User: A histidine on a helix beside an acidic loop marks this site on an Acinetobacter DUF1364 domain-containing protein. What suits it in an antibody Fv?

Target: MSKAERISEHLRQFAKHQPCTLRLPGVCSDDAQHETTVMCHLSIGMRGVGMKVNDLFSIHACHTCHDALDRRRGDIEIDEGDVLKALCRTLELRMRAGLIQVKGMPQ

Starting Fv: VH: EVKLEESGGGLVQPGGSMKLSCAASGFLFGVVFMDWVRQSPEKGLEWVAEIKLKINNYATNYAESVKGRFTISRDDSRSVVYLQMNNLKPEDTGIYYCTGLKYEYWGQGTTLTVSS VL: DIVLTQSPASLAVSLGQRATISCRASESLYSSRVNYLNWFQQKAGQPPKFLIYAASLLQSGVPARFSGSGSGTDFSLIIHPVEEDDTAVYFCQQKLRYPWTFGGGTKLEIK

This is the structural model for those sequences.
Amino acid sequence: MSKAERISEHLRQFAKHQPCTLRLPGVCSDDAQHETTVMCHLSIGMRGVGMKVNDLFSIHACHTCHDALDRRRGDIEIDEGDVLKALCRTLELRMRAGLIQVKGMPQ
Amino acid sequence: EVKLEESGGGLVQPGGSMKLSCAASGFLFGVVFMDWVRQSPEKGLEWVAEIKLKINNYATNYAESVKGRFTISRDDSRSVVYLQMNNLKPEDTGIYYCTGLKYEYWGQGTTLTVSS
Amino acid sequence: DIVLTQSPASLAVSLGQRATISCRASESLYSSRVNYLNWFQQKAGQPPKFLIYAASLLQSGVPARFSGSGSGTDFSLIIHPVEEDDTAVYFCQQKLRYPWTFGGGTKLEIK
């Protein structure tokens, strides 16, 4: 398993215990147990150009927020501000858990 | 390949103590909640205890039947979860499973028998 | 505690047919747009295997012939078509609130 594949798997494992970070109003079904939360890749401007380069460009989403982001339900507009907040929240959680470290930065 | 291996089970008299261990490999242990679940013919599957992550201050939850007698703990550096069981009763008899990641990962179980 | 009652206690189903296993909760498991009901399979001599969460969502690697349905207090696990490898005991579990409780199990045998 490559280093990139291990990092991706660790991010997926971590997400399942974490809160939904997308928190779409009127859509989010997250609760205290975070039963449906998974890692959700973002397709911001790029999709599938032969690389798994965007594993860090992912957020934590409960089932209903994930479905809404995929737009398969069709009637929910996604505010880019909510996605930006989700990215920031997800980054903070990953840093606190030690999944992302900046060389020389204290924990 | 994910592996969870429980150990420490055996025969113990009522009122006694026993400590179970579960060694984990094949996943990043420190980002996975860990639980103990037991199984007996009389009670079926019964959730026992849960321990969360360092970022959750290792918060724990217990079934009422074991609260005050059992203590779940974890050592993330060694990838091990423990169950300290005190004041054991015959009704604690069963197979004890270590499980993680919302019940996606399971060990094979270790048998505890509490009998005079 | 939330009590889960499974029925039938056992059933025998011909290869290729449909098996339906029921789980009834003592109170609604629907909250925050989710039904907090899981299904597990346990083969003889093995630990439980996670099949379905949130009443109807398949775990990764679970064959599509497994499906879950229901809402509120009444839930079903459906296996269609049934294969030899499905001989096992099936358990439901609720995750609405502590303590996490399990049903008593349903034994499925292939005729």
């Amino acid at each position: 398993m490559s280093k990139a594949e291990r990092i991706s798997e660790h991010l997926r494992q971590f997400a399942k215990h974490q809160p939904c970070t997308l928190r779409l109003p009127g859509v989010c079904s997250d609760d205290a147990q975070h039963e449906t939360t998974v890692m959700c890749h973002l397709s911001i401007g790029m999709r599938g150009v032969g690389m798994k380069v965007n594993d860090l460009f992912s957020i934590h989403a409960c089932h209903t927020c994930h479905d809404a982001l995929d737009r398969r339900r069709g009637d929910i507009e996604i505010d880019e501000g909510d996605v930006l907040k989700a990215l920031c929240r997800t980054l903070e959680l990953r840093m606190r858990a030690g999944l992302i470290q900046v060389k020389g930065m204290p924990q | 390949e994910v592996k969870l291996e429980e150990s420490g089970g055996g025969l113990v008299q009522p009122g006694g103590s026993m400590k179970l261990s579960c060694a984990a490999s094949g996943f990043l242990f420190g980002v996975v909640f860990m639980d103990w679940v037991r199984q007996s013919p009389e009670k079926g599957l019964e959730w026992v205890a849960e321990i969360k992550l360092k970022i959750n201050n290792y918060a724990t939850n217990y079934a009422e039947s074991v609260k005050g007698r059992f203590t779940i703990s974890r050592d993330d550096s060694r990838s091990v979860v423990y169950l300290q069981m005190n004041n054991l009763k015959p009704e604690d008899t069963g197979i004890y499973y270590c499980t993680g990641l919302k019940y996606e990962y399971w060990g094979q179980g270790t048998t505890l028998t509490v009998s005079s | 505690d939330i009590v889960l009652t499974q029925s039938p206690a056992s059933l025998a189903v011909s290869l290729g047919q449909r098996a339906t296993i029921s789980c009834r909760a003592s109170e609604s498991l629907y909250s925050s747009r989710v039904n907090y009901l899981n299904w597990f399979q346990q083969k003889a001599g093995q630990p439980p295997k996670f099949l379905i969460y949130a009443a109807s969502l398949l775990q990764s690697g679970v064959p599509a012939r497994f499906s879950g349905s229901g809402s509120g207090t009444d839930f079903s696990l459906i296996i269609h078509p049934v294969e030899e490898d499905d001989t096992a005991v099936y358990f439901c579990q609720q995750k609405l609130r502590y303590p996490w409780t399990f049903g008593g199990g349903t034994k499925l045998e292939i005729k």

Reply: Every structure, gain, loss and neutral effect here is a computational estimate, not a measurement. Antibody residues carry HC or LC, for heavy or light chain, and unprefixed residues are the target's; numbering is sequential along each chain. The HC meets that histidine, H17, and its helix, while the LC mainly covers the loop from S29 to T36.

User: What does HC L101→D + LC L96→Y do?

Reply: It is a large predicted loss, with no reliable binding pose. HC L101 originally rests against Q13 and K16, while LC L96 has no steady contact. Burying aspartate may be costly, but neither change is isolated.

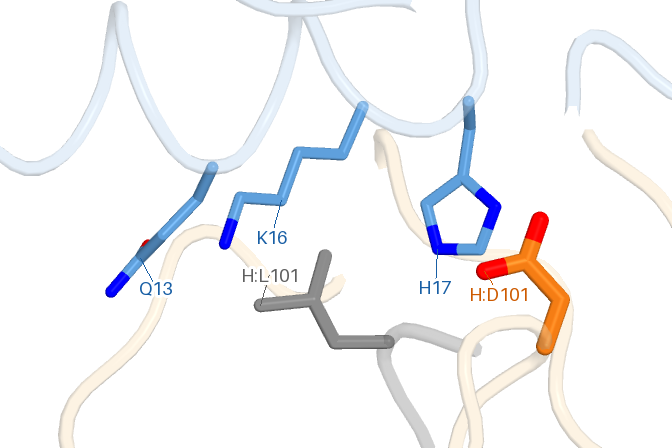
HC L101→D overlaid on the earlier pose near Q13, K16 and H17, with the old side chain gray, the new orange and target residues blue. Dashes in these pictures mark polar contacts in a single prediction; the discussion ignores those that don't recur across predictions.

User: And HC K102→S + LC W100→Y?

Reply: This variant is far less likely to bind, by the model, and cannot be placed confidently. HC K102 hydrogen-bonds to the backbone of K16, H34 and E35, probably beyond serine's reach. LC W100's packing against Q33 could also matter.

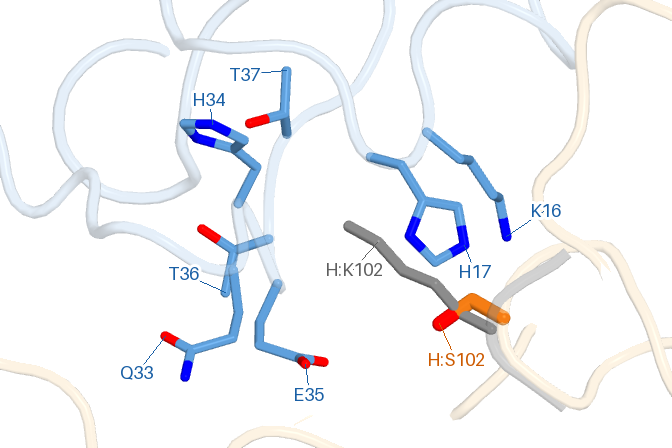
HC K102→S near K16, H17, H34 and E35.

User: What about HC L101→T + LC S32→V?

Reply: Predicted binding is about unchanged. Threonine keeps Q13 but lets go of K16, while valine settles against S29, which serine only grazes. The starting design remains the current lead.

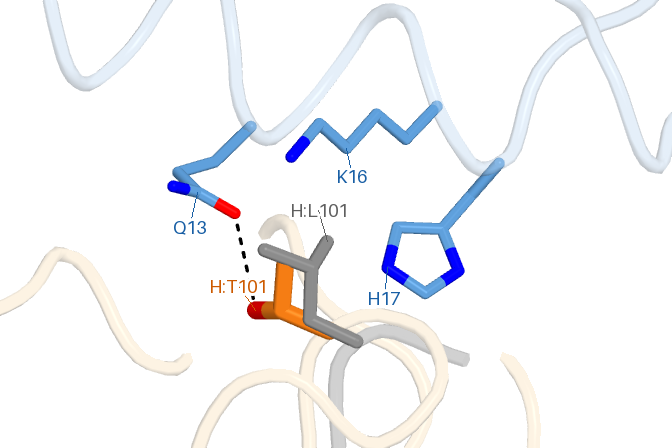
HC L101→T beside Q13, K16 and H17.

User: How does HC F33→W + LC S32→N fare?

Reply: It is a predicted gain and becomes the current lead. The larger ring in HC CDR1 keeps the H17 contacts and reaches Q33 and H34. Asparagine turns a glancing contact into hydrogen bonds with the S29 and D30 backbone, and LC Y98 gains a bond to Q33. Either change could be responsible.

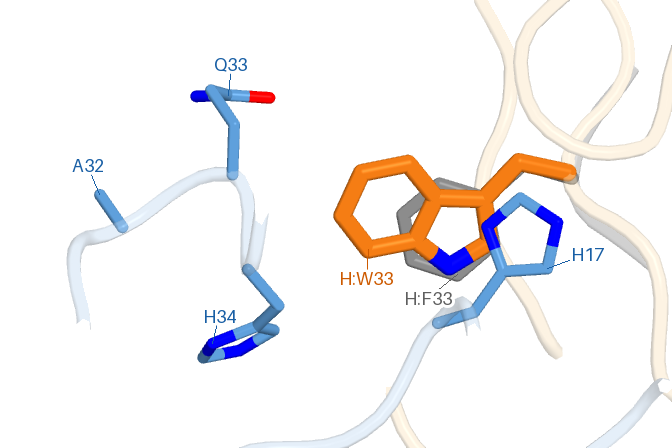
HC F33→W with H17, Q33 and H34.

User: And HC V31→P + LC K95→L?

Reply: The pair is predicted to destabilize the complex greatly. The pose shifts: proline meets S29 and T64 instead of valine's partner F14, and leucine meets A32 and Q33, giving up lysine's salt bridge to E35.

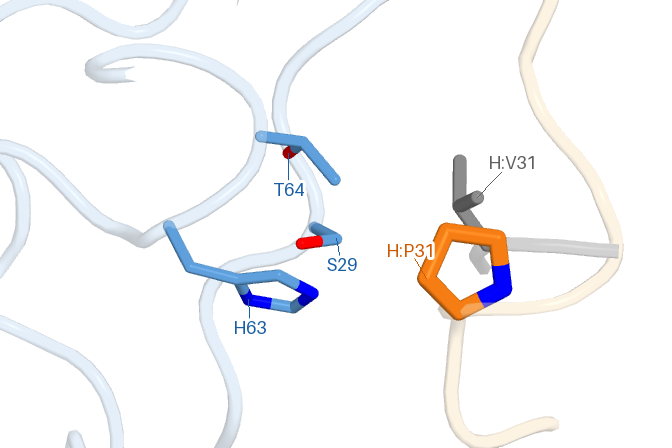
HC V31→P near S29, H63 and T64, with the old binder overlaid on the new pose.

User: What comes of HC F27→Y + LC V34→I?

Reply: The expected effect is neutral. These CDR1 positions go from brushing Q13 and S29, respectively, to packing against them, apparently without benefit, so neither change is kept.

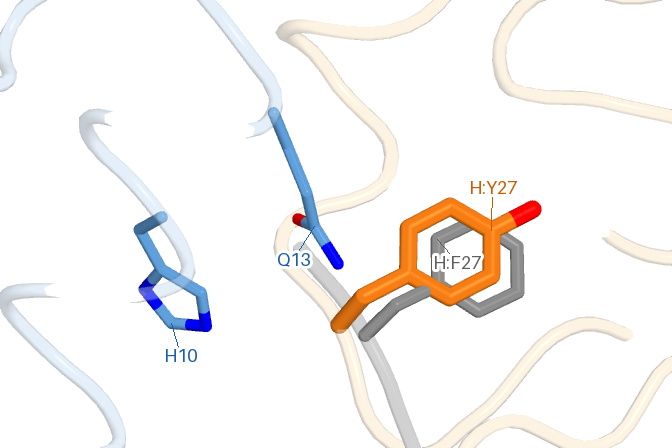
HC F27→Y beside H10 and Q13.

User: And LC R33→P alone?

Reply: It is expected to hurt. Proline presses against S29 and T64, which arginine only skims, but neighboring LC N32 loses its bonds to the S29 and D30 backbone. Proline's rigidity may pull that asparagine out of position.

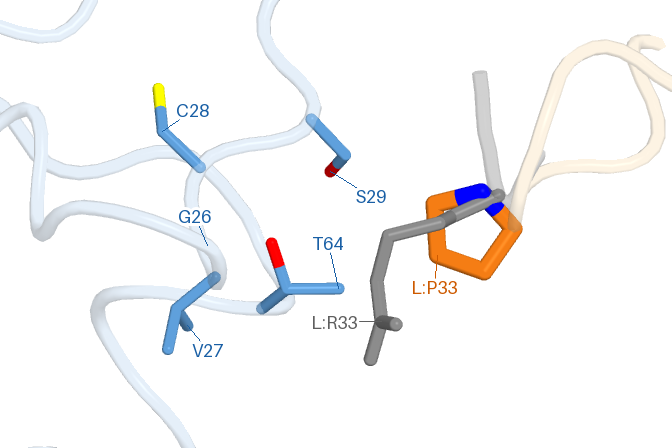
LC R33→P near G26, S29 and T64.

User: What does LC K95→N do?

Reply: It is predicted to diminish binding sharply, leaving no dependable pose. This CDR3 lysine lies against E35 and pairs with its charge, a role that short, neutral asparagine presumably cannot fill.

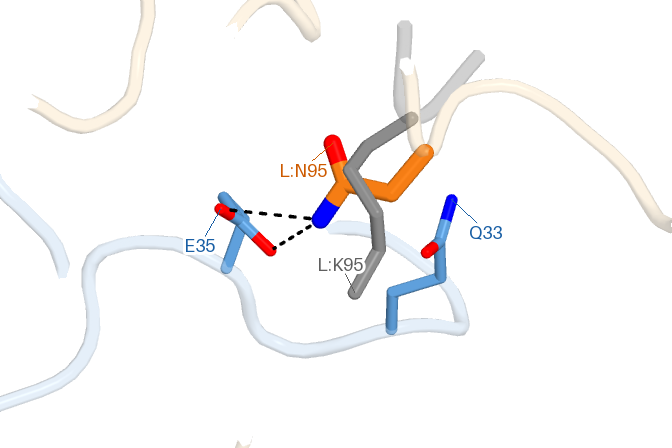
LC K95→N with Q33 and E35.

User: How about HC L101→F + LC L57→M?

Reply: That is a large predicted loss, and the pose becomes uncertain. The HC leucine contacts Q13 and K16, the LC leucine H63. A phenyl ring may crowd the helix, though methionine could share the blame.

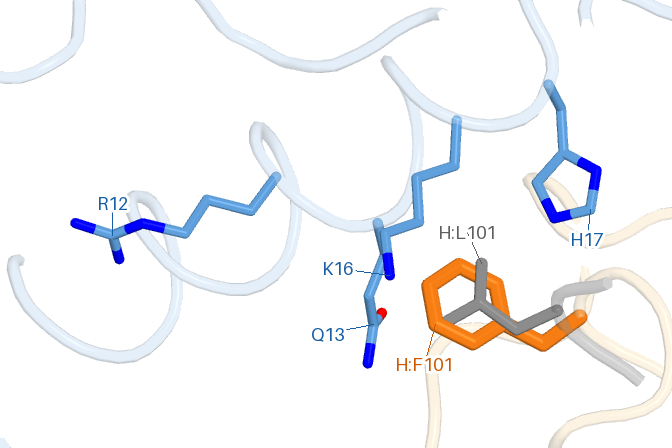
HC L101→F near R12, Q13, K16 and H17.

User: And HC I55→L + LC N32→K?

Reply: Modelled binding stays level, so the current lead stands. Leucine reaches F14, whereas isoleucine only grazes Q18 and R96. Lysine keeps the D30 backbone bond but loses S29, so the effects may cancel.

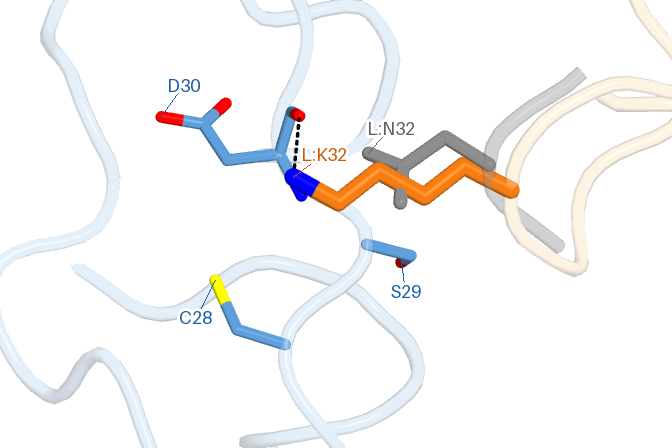
LC N32→K beside C28, S29 and D30.

User: What happens with LC K95→E?

Reply: It is expected to hurt badly, and no credible pose emerges. The salt bridge partner of E35 becomes a like charge. Together with the leucine and asparagine variants, this suggests the position needs a positive side chain.

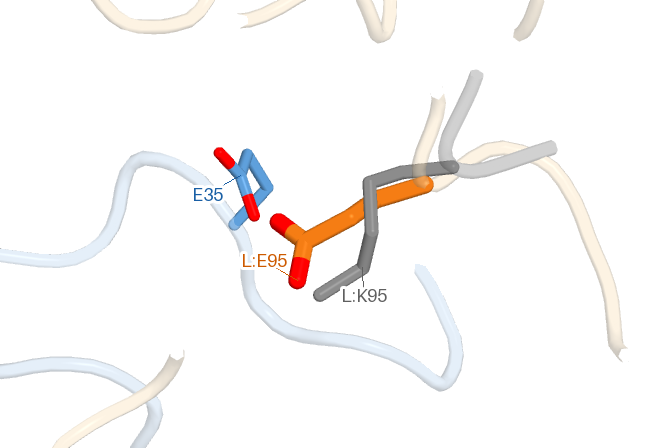
LC K95→E with E35.

User: And HC L101→T + HC K102→T?

Reply: The model makes this variant much less likely to bind. HC T101 loses Q13 and K16, while HC T102 touches H17 but lacks lysine's bond to the Q33 backbone. Since HC T101 is tolerated in an earlier variant, losing lysine is the likelier cause.

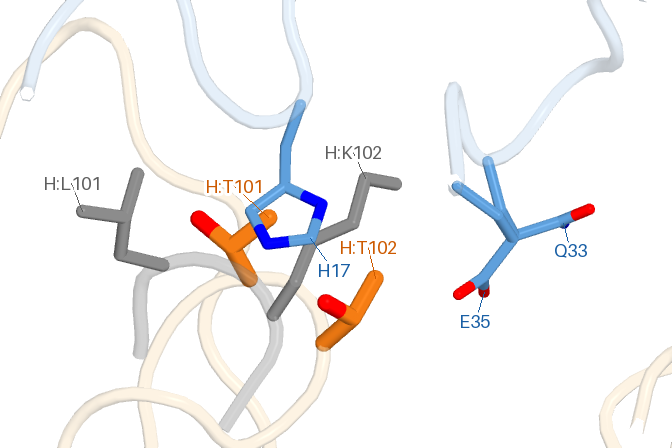
HC L101→T + HC K102→T near H17, Q33 and E35, with the old binder overlaid on the new pose.

User: What about HC V31→Q + LC L57→A?

Reply: Little difference is predicted, and neither is kept. Glutamine rests on F14 as valine does. Alanine nearly loses H63, but LC A54 picks up that contact, perhaps compensating.

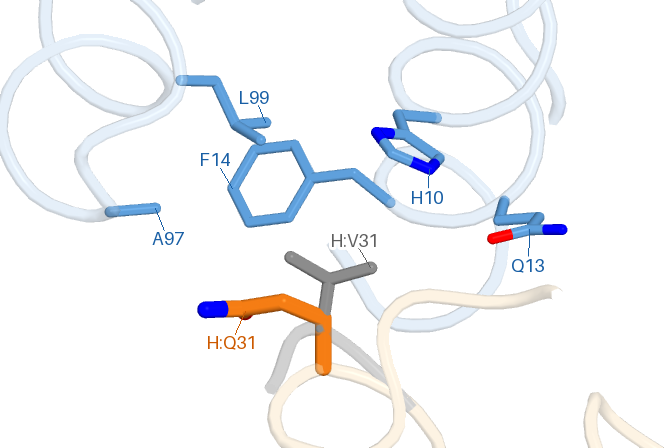
HC V31→Q near Q13, F14 and L99.

User: How does HC I55→Q fare?

Reply: It is predicted to stabilize the complex and joins the current lead. Where isoleucine in CDR2 only brushes Q18, glutamine hydrogen-bonds to it, so an amide seems to suit this polar neighbor. HC K102 also trades a backbone bond from Q33 to E35.

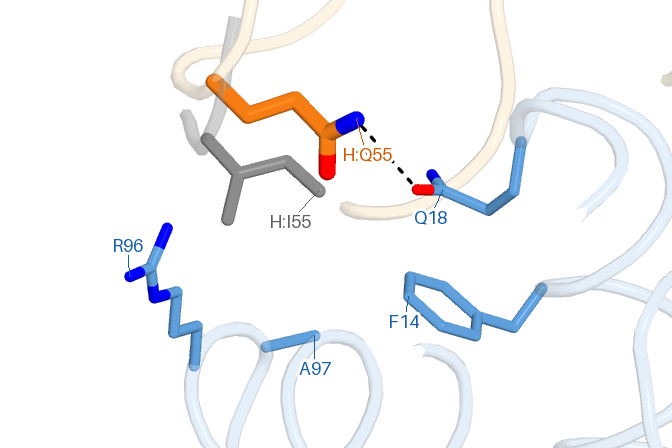
HC I55→Q with F14, Q18 and R96.

User: And HC K52→P + LC Y98→L?

Reply: This is a predicted loss. Proline drops lysine's faint contact with A32 and Q33, and leucine cannot replace tyrosine's hydrogen bond to Q33. HC CDR1 also loses packing against H10, Q13 and H34, suggesting wider loosening.

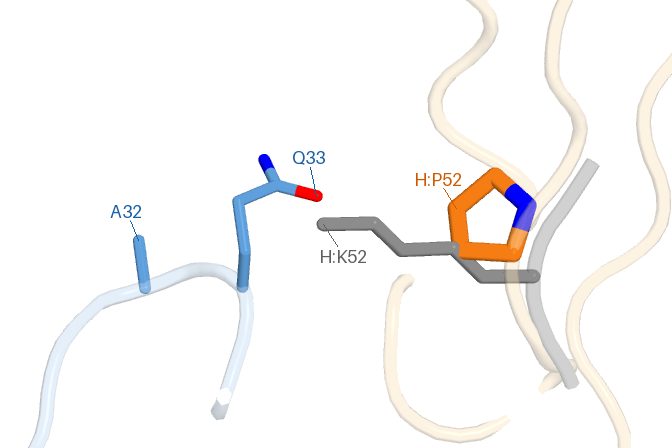
HC K52→P beside A32 and Q33.

User: What does HC G30→R + HC L101→G do?

Reply: The pair is predicted to boost binding, and both enter the current lead. Arginine reaches the A97 backbone from a previously idle position. Glycine trades leucine's packing for a backbone hydrogen bond to Q13, while HC V31 and HC V32 gain contacts with H17. Removing bulk may let the helix sit closer, though the credit cannot be divided.

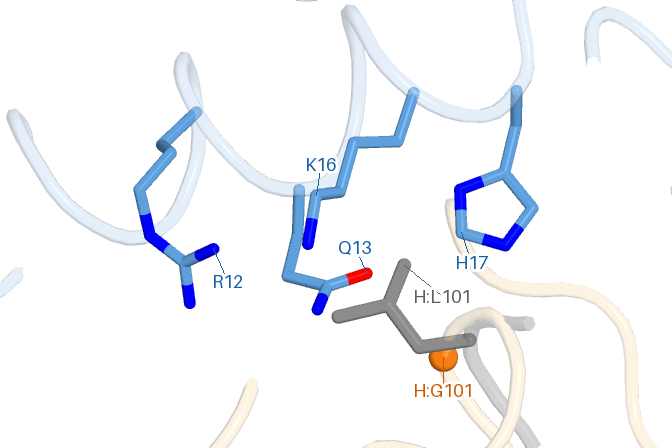
HC L101→G near R12, Q13, K16 and H17.

User: And LC W100→Y by itself?

Reply: It is predicted to be neutral, so tryptophan stays. The smaller ring hardly reaches Q33, yet the lost packing costs little. That points to HC K102→S as the likely problem in the earlier pairing.

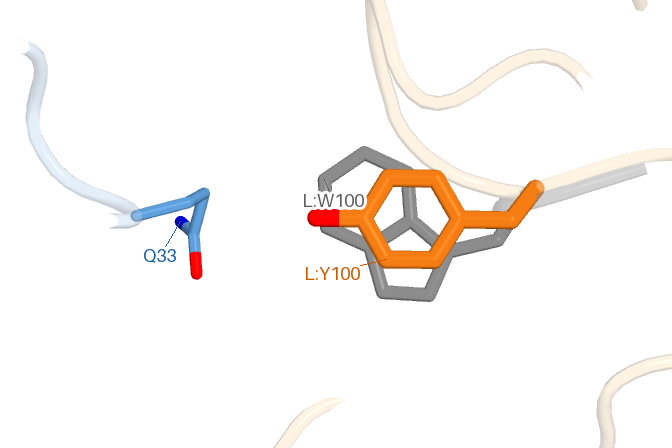
LC W100→Y beside Q33.

User: What about HC E50→I + LC L57→I?

Reply: Expected binding holds steady, and neither is adopted. The HC change removes only a marginal contact with Q33, and the LC isoleucine covers H63 as leucine does.

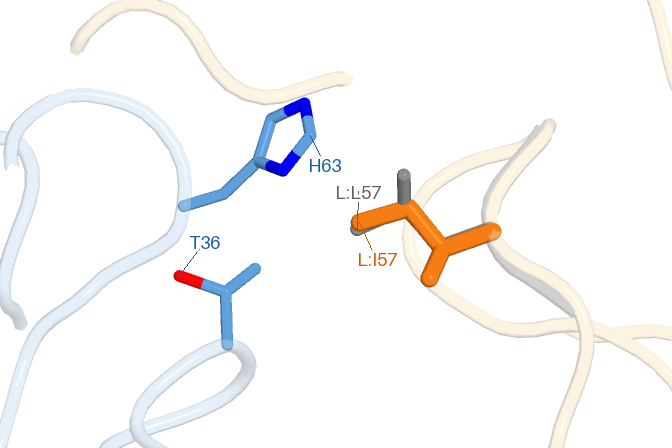
LC L57→I near T36 and H63.

User: Which design is best overall?

Reply: The one carrying HC G30→R + HC F33→W + HC I55→Q + HC L101→G + LC S32→N. It shows a large predicted gain over the start, with a confidently modelled interface.

Final Fv: VH: EVKLEESGGGLVQPGGSMKLSCAASGFLFRVVWMDWVRQSPEKGLEWVAEIKLKQNNYATNYAESVKGRFTISRDDSRSVVYLQMNNLKPEDTGIYYCTGGKYEYWGQGTTLTVSS VL: DIVLTQSPASLAVSLGQRATISCRASESLYSNRVNYLNWFQQKAGQPPKFLIYAASLLQSGVPARFSGSGSGTDFSLIIHPVEEDDTAVYFCQQKLRYPWTFGGGTKLEIK

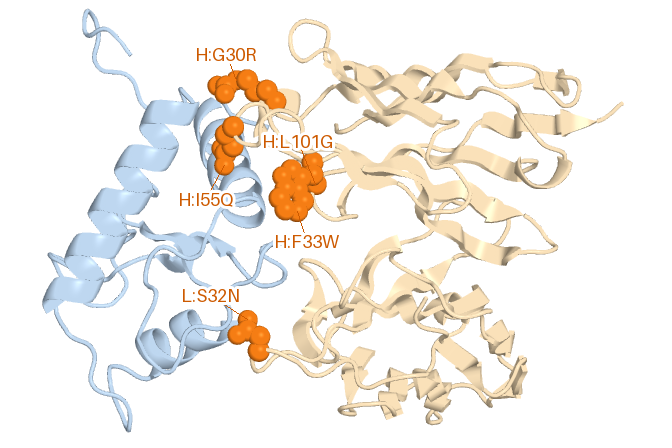
The final complex, with the target pale blue, the binder pale orange and the changed side chains as orange spheres.

User: So what does this target want?

Reply: The predictions favor two lysines as anchors: LC K95 pairing with E35, and HC K102 bonding to the backbone of K16, Q33 and H34. Around them, they favor a broad aromatic at HC 33 against H17 and H34, amides at HC 55 for Q18 and LC 32 for the S29 and D30 backbone, and tyrosine at LC 98 for Q33. Arginine at HC 30 is favored together with glycine at HC 101.

They argue against replacing either lysine, putting proline at LC 33 and, less certainly, placing proline at HC 31 or HC 52, or an acidic or aromatic residue at HC 101. Extra packing at the edges appears to add little, while each predicted gain comes with a new hydrogen bond.